# Recognizing a charged and greasy surface on HU

The DNA-binding protein HU poses a problem of mixed chemistry. Along its strands, lysines and arginines lie among isoleucines and alanines, so a partner must accommodate positive charges that prefer water beside nonpolar groups that avoid it. The partner here is a helical minibinder of 89 residues.

Target sequence: MTKADIVNEIAKNTGIDKATVLKTVESFMDVVKDSLSKNENVYLRGFGSFIVKTRAQKTARNISKNTTIIIPAHSIPAFKPAKTFITQVRK

Starting binder: MSKREIFQEMAKIAEDMLENQGIEDPDIEIVYDGIKGLVKHADLATAADLISIARILLDYVKEYIEMGYDALEAAKKRLLELIEEAKKQ

Modelled complex:
Amino acid sequence: MTKADIVNEIAKNTGIDKATVLKTVESFMDVVKDSLSKNENVYLRGFGSFIVKTRAQKTARNISKNTTIIIPAHSIPAFKPAKTFITQVRK
Amino acid sequence: MSKREIFQEMAKIAEDMLENQGIEDPDIEIVYDGIKGLVKHADLATAADLISIARILLDYVKEYIEMGYDALEAAKKRLLELIEEAKKQ
């Protein structure tokens, strides 16, 4: 299912024209991206949360190369589904 | 358990995350490749090497459980057991 498919389903279910639905959907995505870029999570009750996760630097020995494995600290965007959402999919 | 067996179980957990759970994560791939090297050279590894890798993998497992990968609860429990086995080395 693509963004275009989602827009079509929303328009069908609500009676709102596709162009208006498309703009609203794109704005929603931009607002979420902008919020996470500012390190501000987005909480959608009953659906889930868009969050920023911080990963600390990780180090371990690489015995085969006699070197150190280094994974630098960085942040990732992530989605944490609500428990009701998880239950609905799990069946 | 032997050191090699401990690394082999950790490798299976990382492999399950990447292959069976469909996790696309370059950091887990780096760790998985490192564990495979440690399996090959397990005789040279220390208890500290085992514990270090197990804790890194545990951190990723905990992250993905939080993201809804509930099947990884078993992997979390197993990694905690493997850390205790590693301390005996």
């Amino acid at each position: 299912m693509t963004k275009a498919d989602i827009v079509n389903e929303i328009a069908k279910n609500t009676g709102i024209d596709k162009a208006t639905v498309l703009k609203t959907v794109e704005s929603f995505m931009d607002v979420v991206k902008d919020s996470l870029s500012k390190n501000e999570n987005v909480y959608l009750r009953g659906f889930g949360s868009f969050i920023v996760k911080t990963r600390a630097q990780k180090t371990a020995r690489n015995i085969s190369k006699n070197t150190t494995i280094i994974i630098p600290a960085h942040s990732i965007p992530a989605f944490k589904p609500a428990k009701t959402f998880i239950t609905q999919v799990r069946k | 358990m032997s050191k090699r067996e401990i690394f082999q179980e950790m490798a299976k957990i990382a492999e399950d995350m990447l292959e069976n759970q469909g996790i696309e994560d370059p950091d887990i791939e780096i760790v998985y490749d490192g564990i495979k090297g440690l399996v090959k050279h397990a005789d040279l590894a220390t208890a500290a090497d085992l514990i270090s890798i197990a804790r890194i993998l545990l951190d990723y497992v905990k992250e993905y459980i939080e993201m809804g990968y509930d099947a990884l609860e078993a992997a979390k429990k197993r990694l905690l057991e493997l850390i205790e086995e590693a301390k005996k080395q």

All structures are predicted, and each effect on binding is a computed judgment of the modelled interface, not a measurement. Each mutant is made from and compared with the reference, the best design so far. Residues belong to the binder unless assigned to the target.

## The acidic side chains

The first mutant combines D to W at position 25, I to H at 56 and E to Y at 66. In the reference, loop residue D25 pairs with target R55, while on helix 3, I56 rests against target K58 and E66 pairs with target K53 and K80. Computed binding goes down. The model cannot place the mutant reliably, and lost salt bridges are only a possible cause.

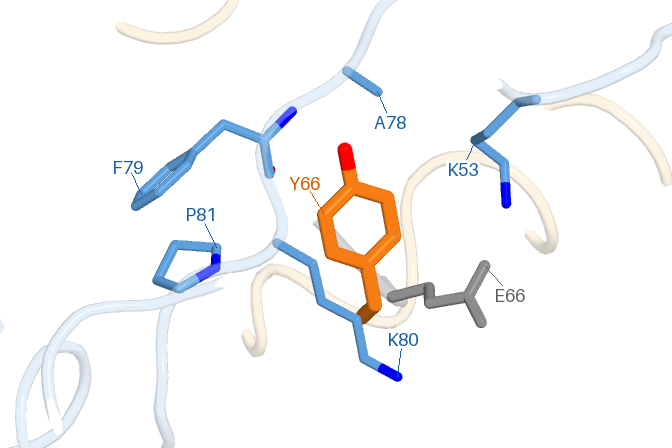
E to Y at position 66, laid onto the reference pose near target K53 and K80, with the old side chain gray, the new one orange and target residues blue. Only one of the repeated predictions is pictured each time, with dashes for its possible hydrogen bonds; the text follows the consensus of the predictions, so the two can differ.

A single mutation, D to Y at position 25, replaces the same partner of target R55. This mutant scores below the reference. Its placement is uncertain, but the result suggests that a neutral ring is a poor substitute for the carboxylate.

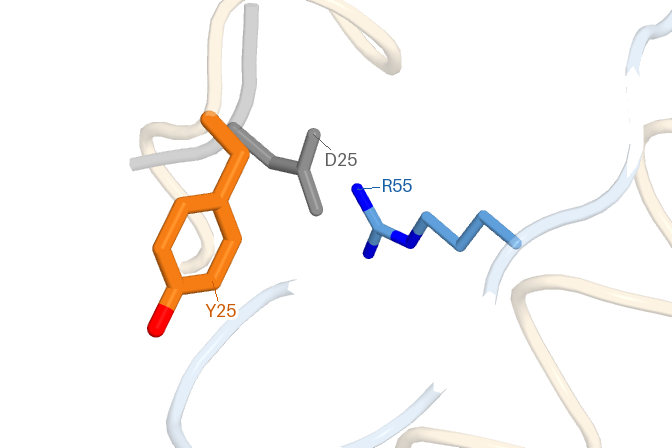
D to Y at position 25, laid onto the reference pose beside target R55.

E to K at position 63 reverses a helix 3 charge that lies against target K53 and forms a salt bridge with target R55. The modelled interaction gets much weaker. No dependable arrangement emerges, plausibly because lysine repels both basic neighbours.

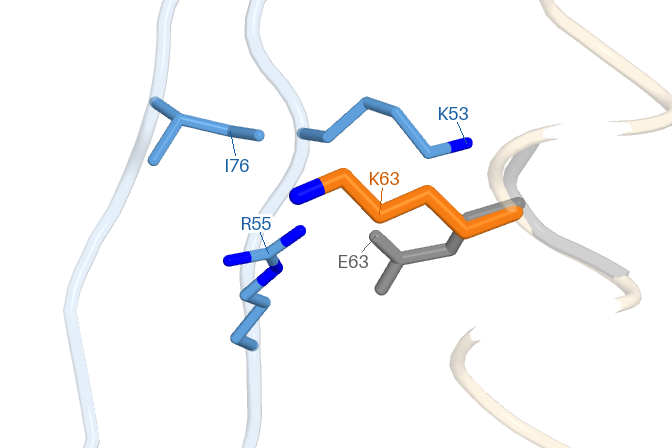
E to K at position 63, overlaid on the reference pose near target K53 and R55.

## Helix 4 and the neighbouring face of helix 3

D to F at position 70, on helix 4, replaces an acid paired with target R90. Computed binding goes up, and this mutant becomes the reference. The ring lies against target I86 and R90. Burying nonpolar surface probably outweighs the lost salt bridge and the loss of a backbone hydrogen bond between L44 and target R61.

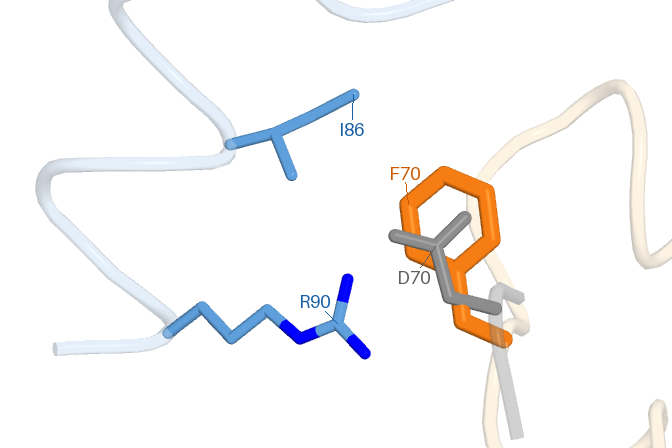
D to F at position 70, with target I86 and R90.

V to E at position 31 accompanies E to G at 63. V31, on helix 2, grazes target I71, while E63 meets target K53 and R55. The pair is predicted to be very damaging, and leaves the binding geometry unresolved. Glycine may loosen helix 3, or the new acid may sit poorly near isoleucine.

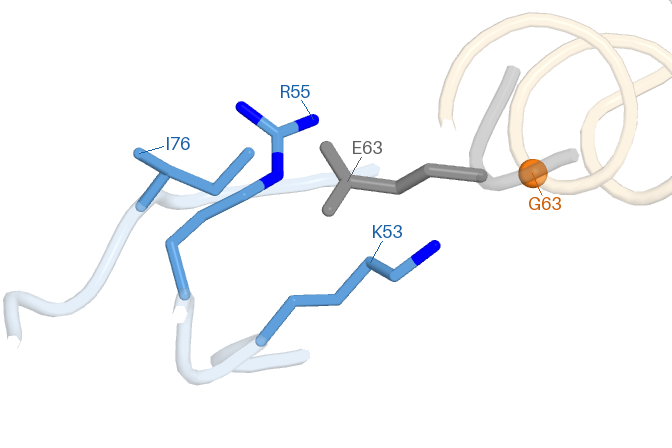
E to G at position 63, with target K53, R55 and I76.

Y to R at position 60 and F to A at 70 remove two rings, the first lying along target R55 and K58, the second against target I86 and R90. The mutant comes out far behind in the prediction. R60 brings positive charge close to target R55, and A70 scarcely reaches target R90, so repulsion and lost packing may both contribute.

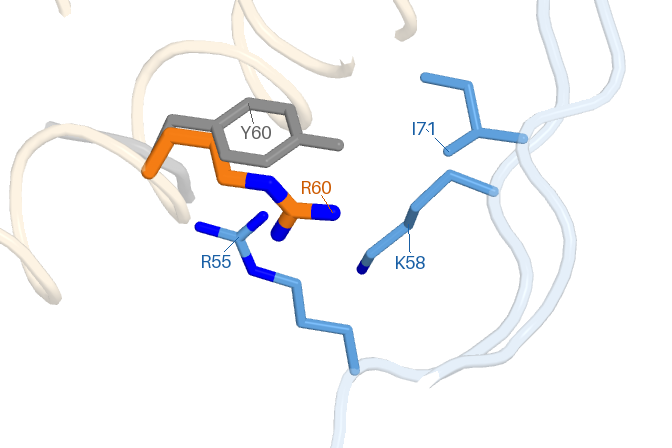
Y to R at position 60, with target R55, K58 and I71.

D to E at position 49 lengthens a helix 3 acid that pairs with target R61 and touches target I63. The modelled interaction gets weaker. E49 touches both and hydrogen-bonds to the backbone of target I63, but the salt bridge is gone. Reach apparently matters as well as charge.

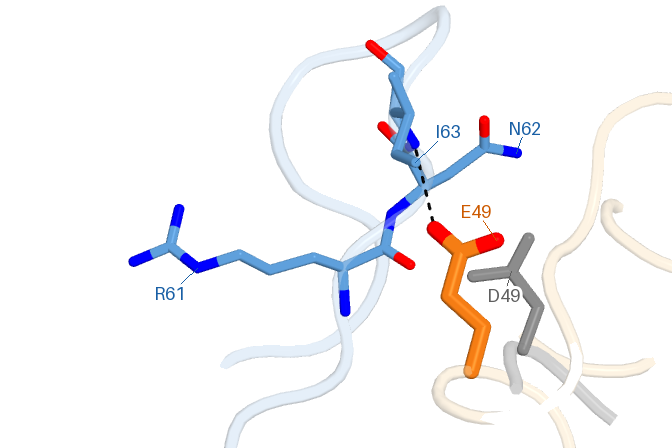
D to E at position 49, with target R61, N62 and I63.

The next mutant carries D to V at position 49, Y to D at 60 and F to D at 70. The old residues meet target R61 and I63, R55 and K58, and I86 and R90, respectively. Computed binding falls sharply, with no trustworthy placement. Reversing the earlier gain at 70 probably contributes, though the effects cannot be separated.

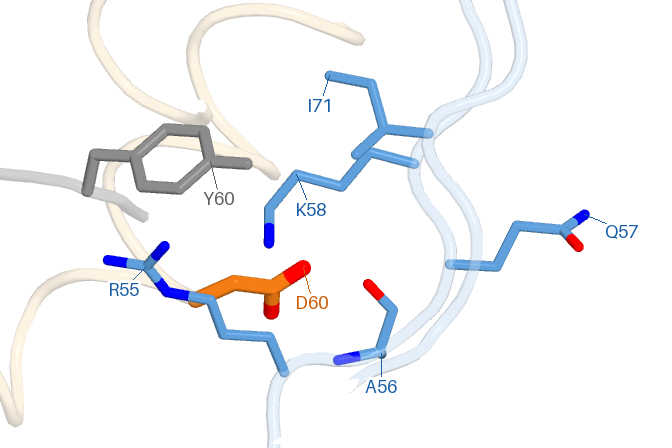
Y to D at position 60, laid onto the reference pose near target R55 and K58.

V to F at position 31 and D to W at 59 enlarge residues that respectively brush target I71 and lean on target K58. This mutant scores far below the reference. F31 finds no lasting partner, while W59 lies against target R55 and K58. Removing an acid from this basic patch may hurt, but the contacts do not explain so large a drop.

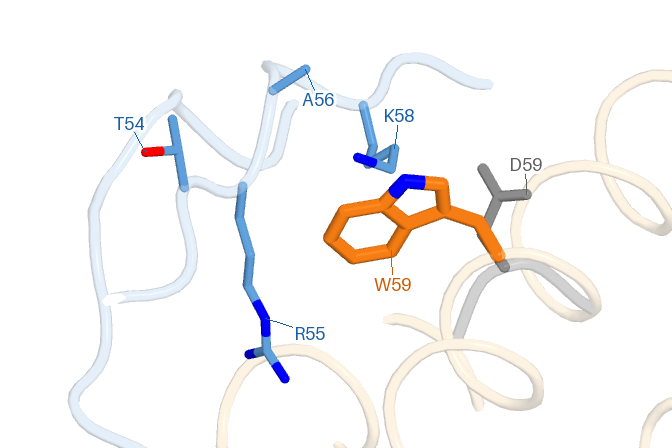
D to W at position 59, with target R55 and K58.

## The patch around target A60

Q to E at position 21, I to F at 53 and E to D at 66 come together. Q21, on helix 1, has no regular target contact, I53 skims target A60, and E66 pairs with target K53. The combination is predicted to be tolerated, with no clear change, and the reference stays. E21 remains unengaged, F53 reaches target A60 and I69, and D66 keeps the salt bridge. The effects may be small or may cancel.

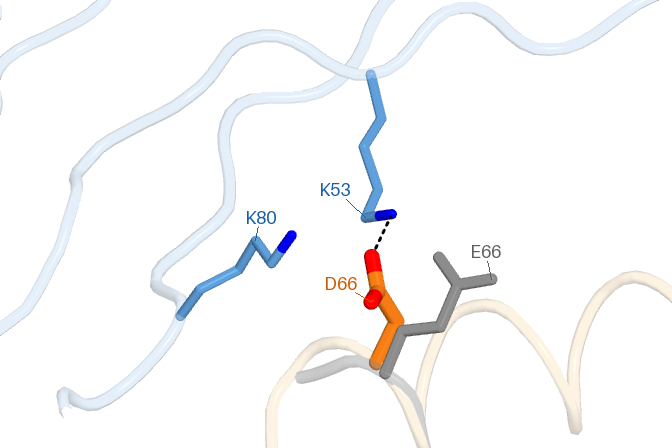
E to D at position 66, with target K53 and K80.

S to I at position 52 now joins I to F at 53. The old helix 3 residues only lightly touch target T59 and A60, respectively. The modelled interaction gets stronger, and both mutations are carried forward. Both new side chains cover target A60, F53 also meets target I69, and L44 regains its backbone hydrogen bond. A broader nonpolar patch is the likely benefit, though neither mutation is tested alone.

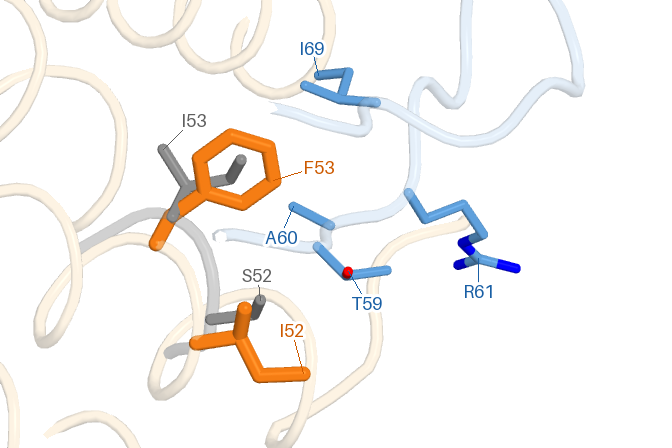
S to I at position 52 and I to F at 53, with target T59, A60 and I69.

Another mutant has D to M at position 25, F to Y at 53 and I to L at 56, altering the partners of target R55, of target A60 and I69, and of target K58. Computed binding goes down steeply. M25 forms no salt bridge, and Y53 loses target I69 while hydrogen-bonding to the backbone of target R61. L56 keeps its contact, making the other two the likelier causes.

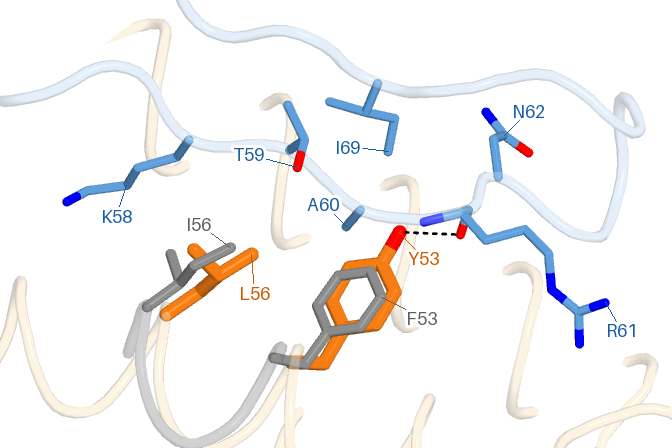
F to Y at position 53 and I to L at 56, with target K58, A60, R61 and I69.

## Around target I63 and the basic strand

G to N at position 37, on helix 2, comes with A to L at loop position 45. G37 just reaches target S64, and A45 grazes target R61 and I63. The mutant comes out behind in the prediction. L45 settles against target I63, but H41 loses that contact, L44 loses its backbone hydrogen bond, and N37 has no stable partner. Added bulk may displace the binder's loop.

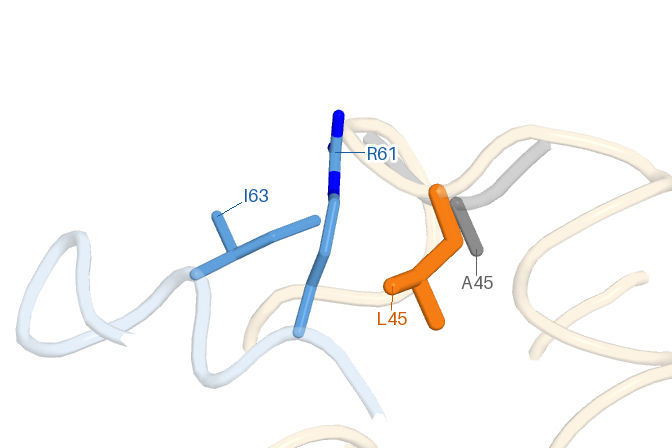
A to L at position 45, with target R61 and I63.

L to F at position 38, E to W at 63 and M to W at 67 introduce three rings. L38 touches target I63, E63 meets target K53 and R55, and M67 covers target A78. The set is predicted to be damaging. The rings reach additional target residues, including R61 and I76, but the salt bridge from position 63 disappears and F70 leaves target I86. Wider contact seemingly fails to repay these losses.

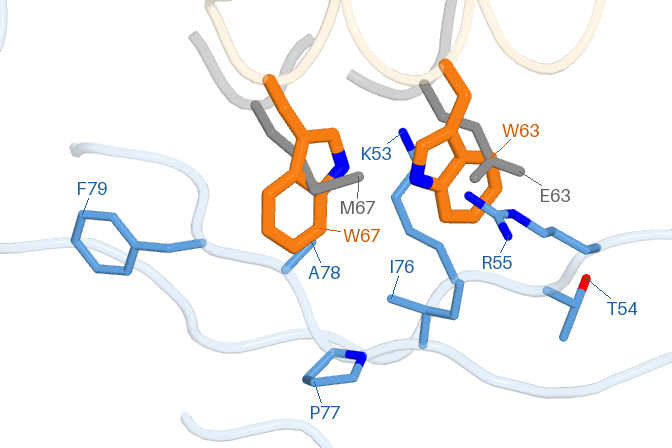
E to W at position 63 and M to W at 67, with target K53, R55, I76 and A78.

D to E at position 27 extends a helix 2 acid that pairs with target R55, touches target I71 and hydrogen-bonds to target H74. Computed binding goes down. E27 keeps these partners, but I30 loses target I71 and D59 loses its salt bridge to target K58, suggesting that the longer chain shifts the fit.

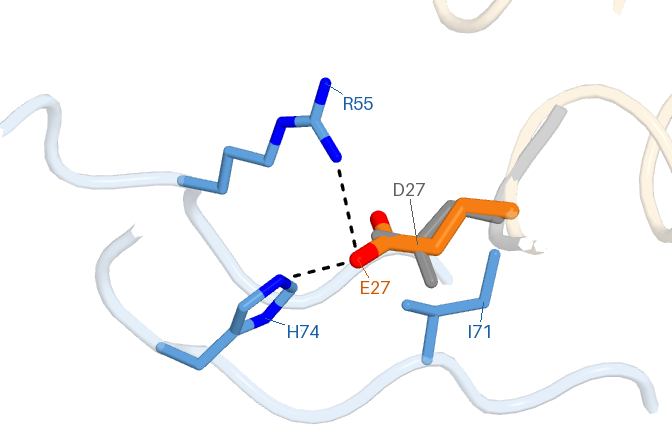
D to E at position 27, with target R55, I71 and H74.

L to G at position 38, E to T at 63 and E to W at 66 replace a leucine touching target I63 and two acids, one paired with target R55 and the other with target K53 and K80. The mutant comes out ahead in the prediction and becomes the reference. W66 lies across target I51, K53 and K80, and T63 touches target K53. F7 now meets target I63, as G38, H41 and L44 largely release it. Tryptophan packing along the lysine stems may offset the lost salt bridges, but no single mutation can be credited.

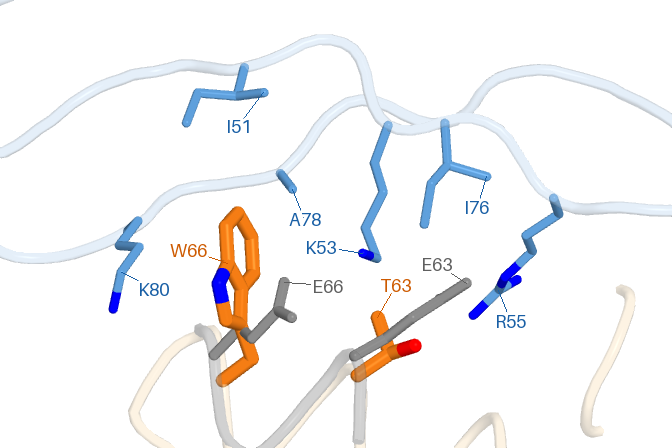
E to W at position 66 and E to T at 63, with target I51, K53, R55 and K80.

D to P at position 27 is combined with A to E at 45 and F to I at 53. D27 engages target R55, I71 and H74, A45 skims target R61 and I63, and F53 covers target A60 and I69. The modelled interaction gets far weaker, and the pose is uncertain. Proline removes a polar anchor and may disturb helix 2, although the other mutations could share the blame.

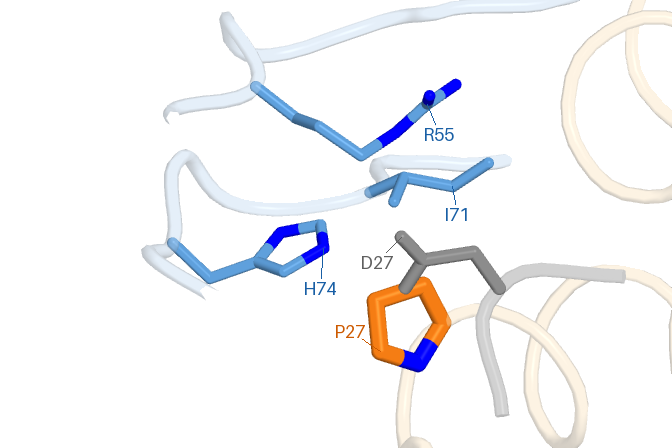
D to P at position 27, with target R55, I71 and H74.

D to E at position 25 and D to N at 49 alter the acids paired with target R55 and R61, respectively. The mutant scores far below the reference and cannot be placed with confidence. Lengthening one acid and neutralizing the other may upset both pairings.

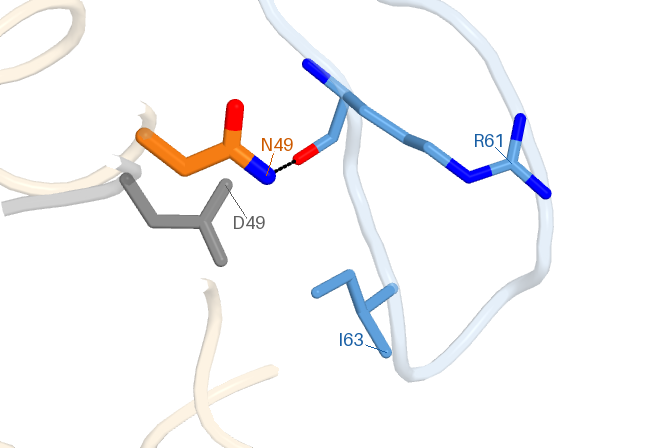
D to N at position 49, with target R61 and I63.

## The assembled interface

The best design carries G38, I52, F53, T63, W66 and F70. Its computed binding is far above the starting binder's, and its interface is confidently predicted.

Final binder: MSKREIFQEMAKIAEDMLENQGIEDPDIEIVYDGIKGGVKHADLATAADLIIFARILLDYVKTYIWMGYFALEAAKKRLLELIEEAKKQ

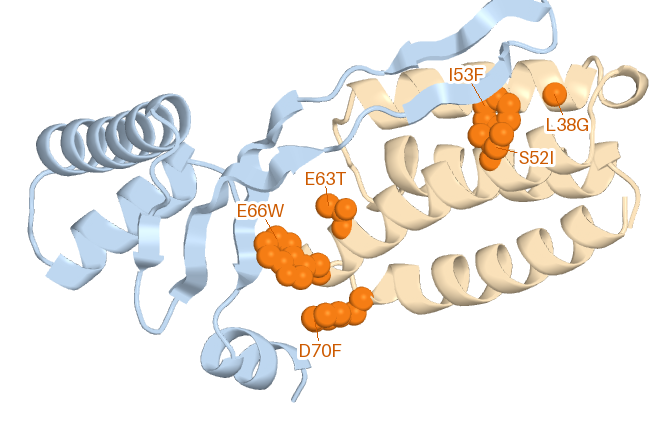
The final complex, with the target pale blue, the binder pale orange and side chains that differ from the start as orange spheres.

The predictions favor short acids facing the arginines on the target's strands: D25 and D27 for target R55, and D49 for target R61. Around target K58 they retain acidic D59, nonpolar I56 and aromatic Y60, though these are varied only in combinations. They favor nonpolar packing elsewhere, most directly F70 against target I86 and, within grouped mutations, I52 and F53 over target A60 and W66 beside target I51. Position 63 can take a small neutral threonine alongside G38 and W66.

They disfavor positive charge near target R55, longer acids at 27 or 49, replacement of D25, and bulk that gains new contacts by displacing existing ones.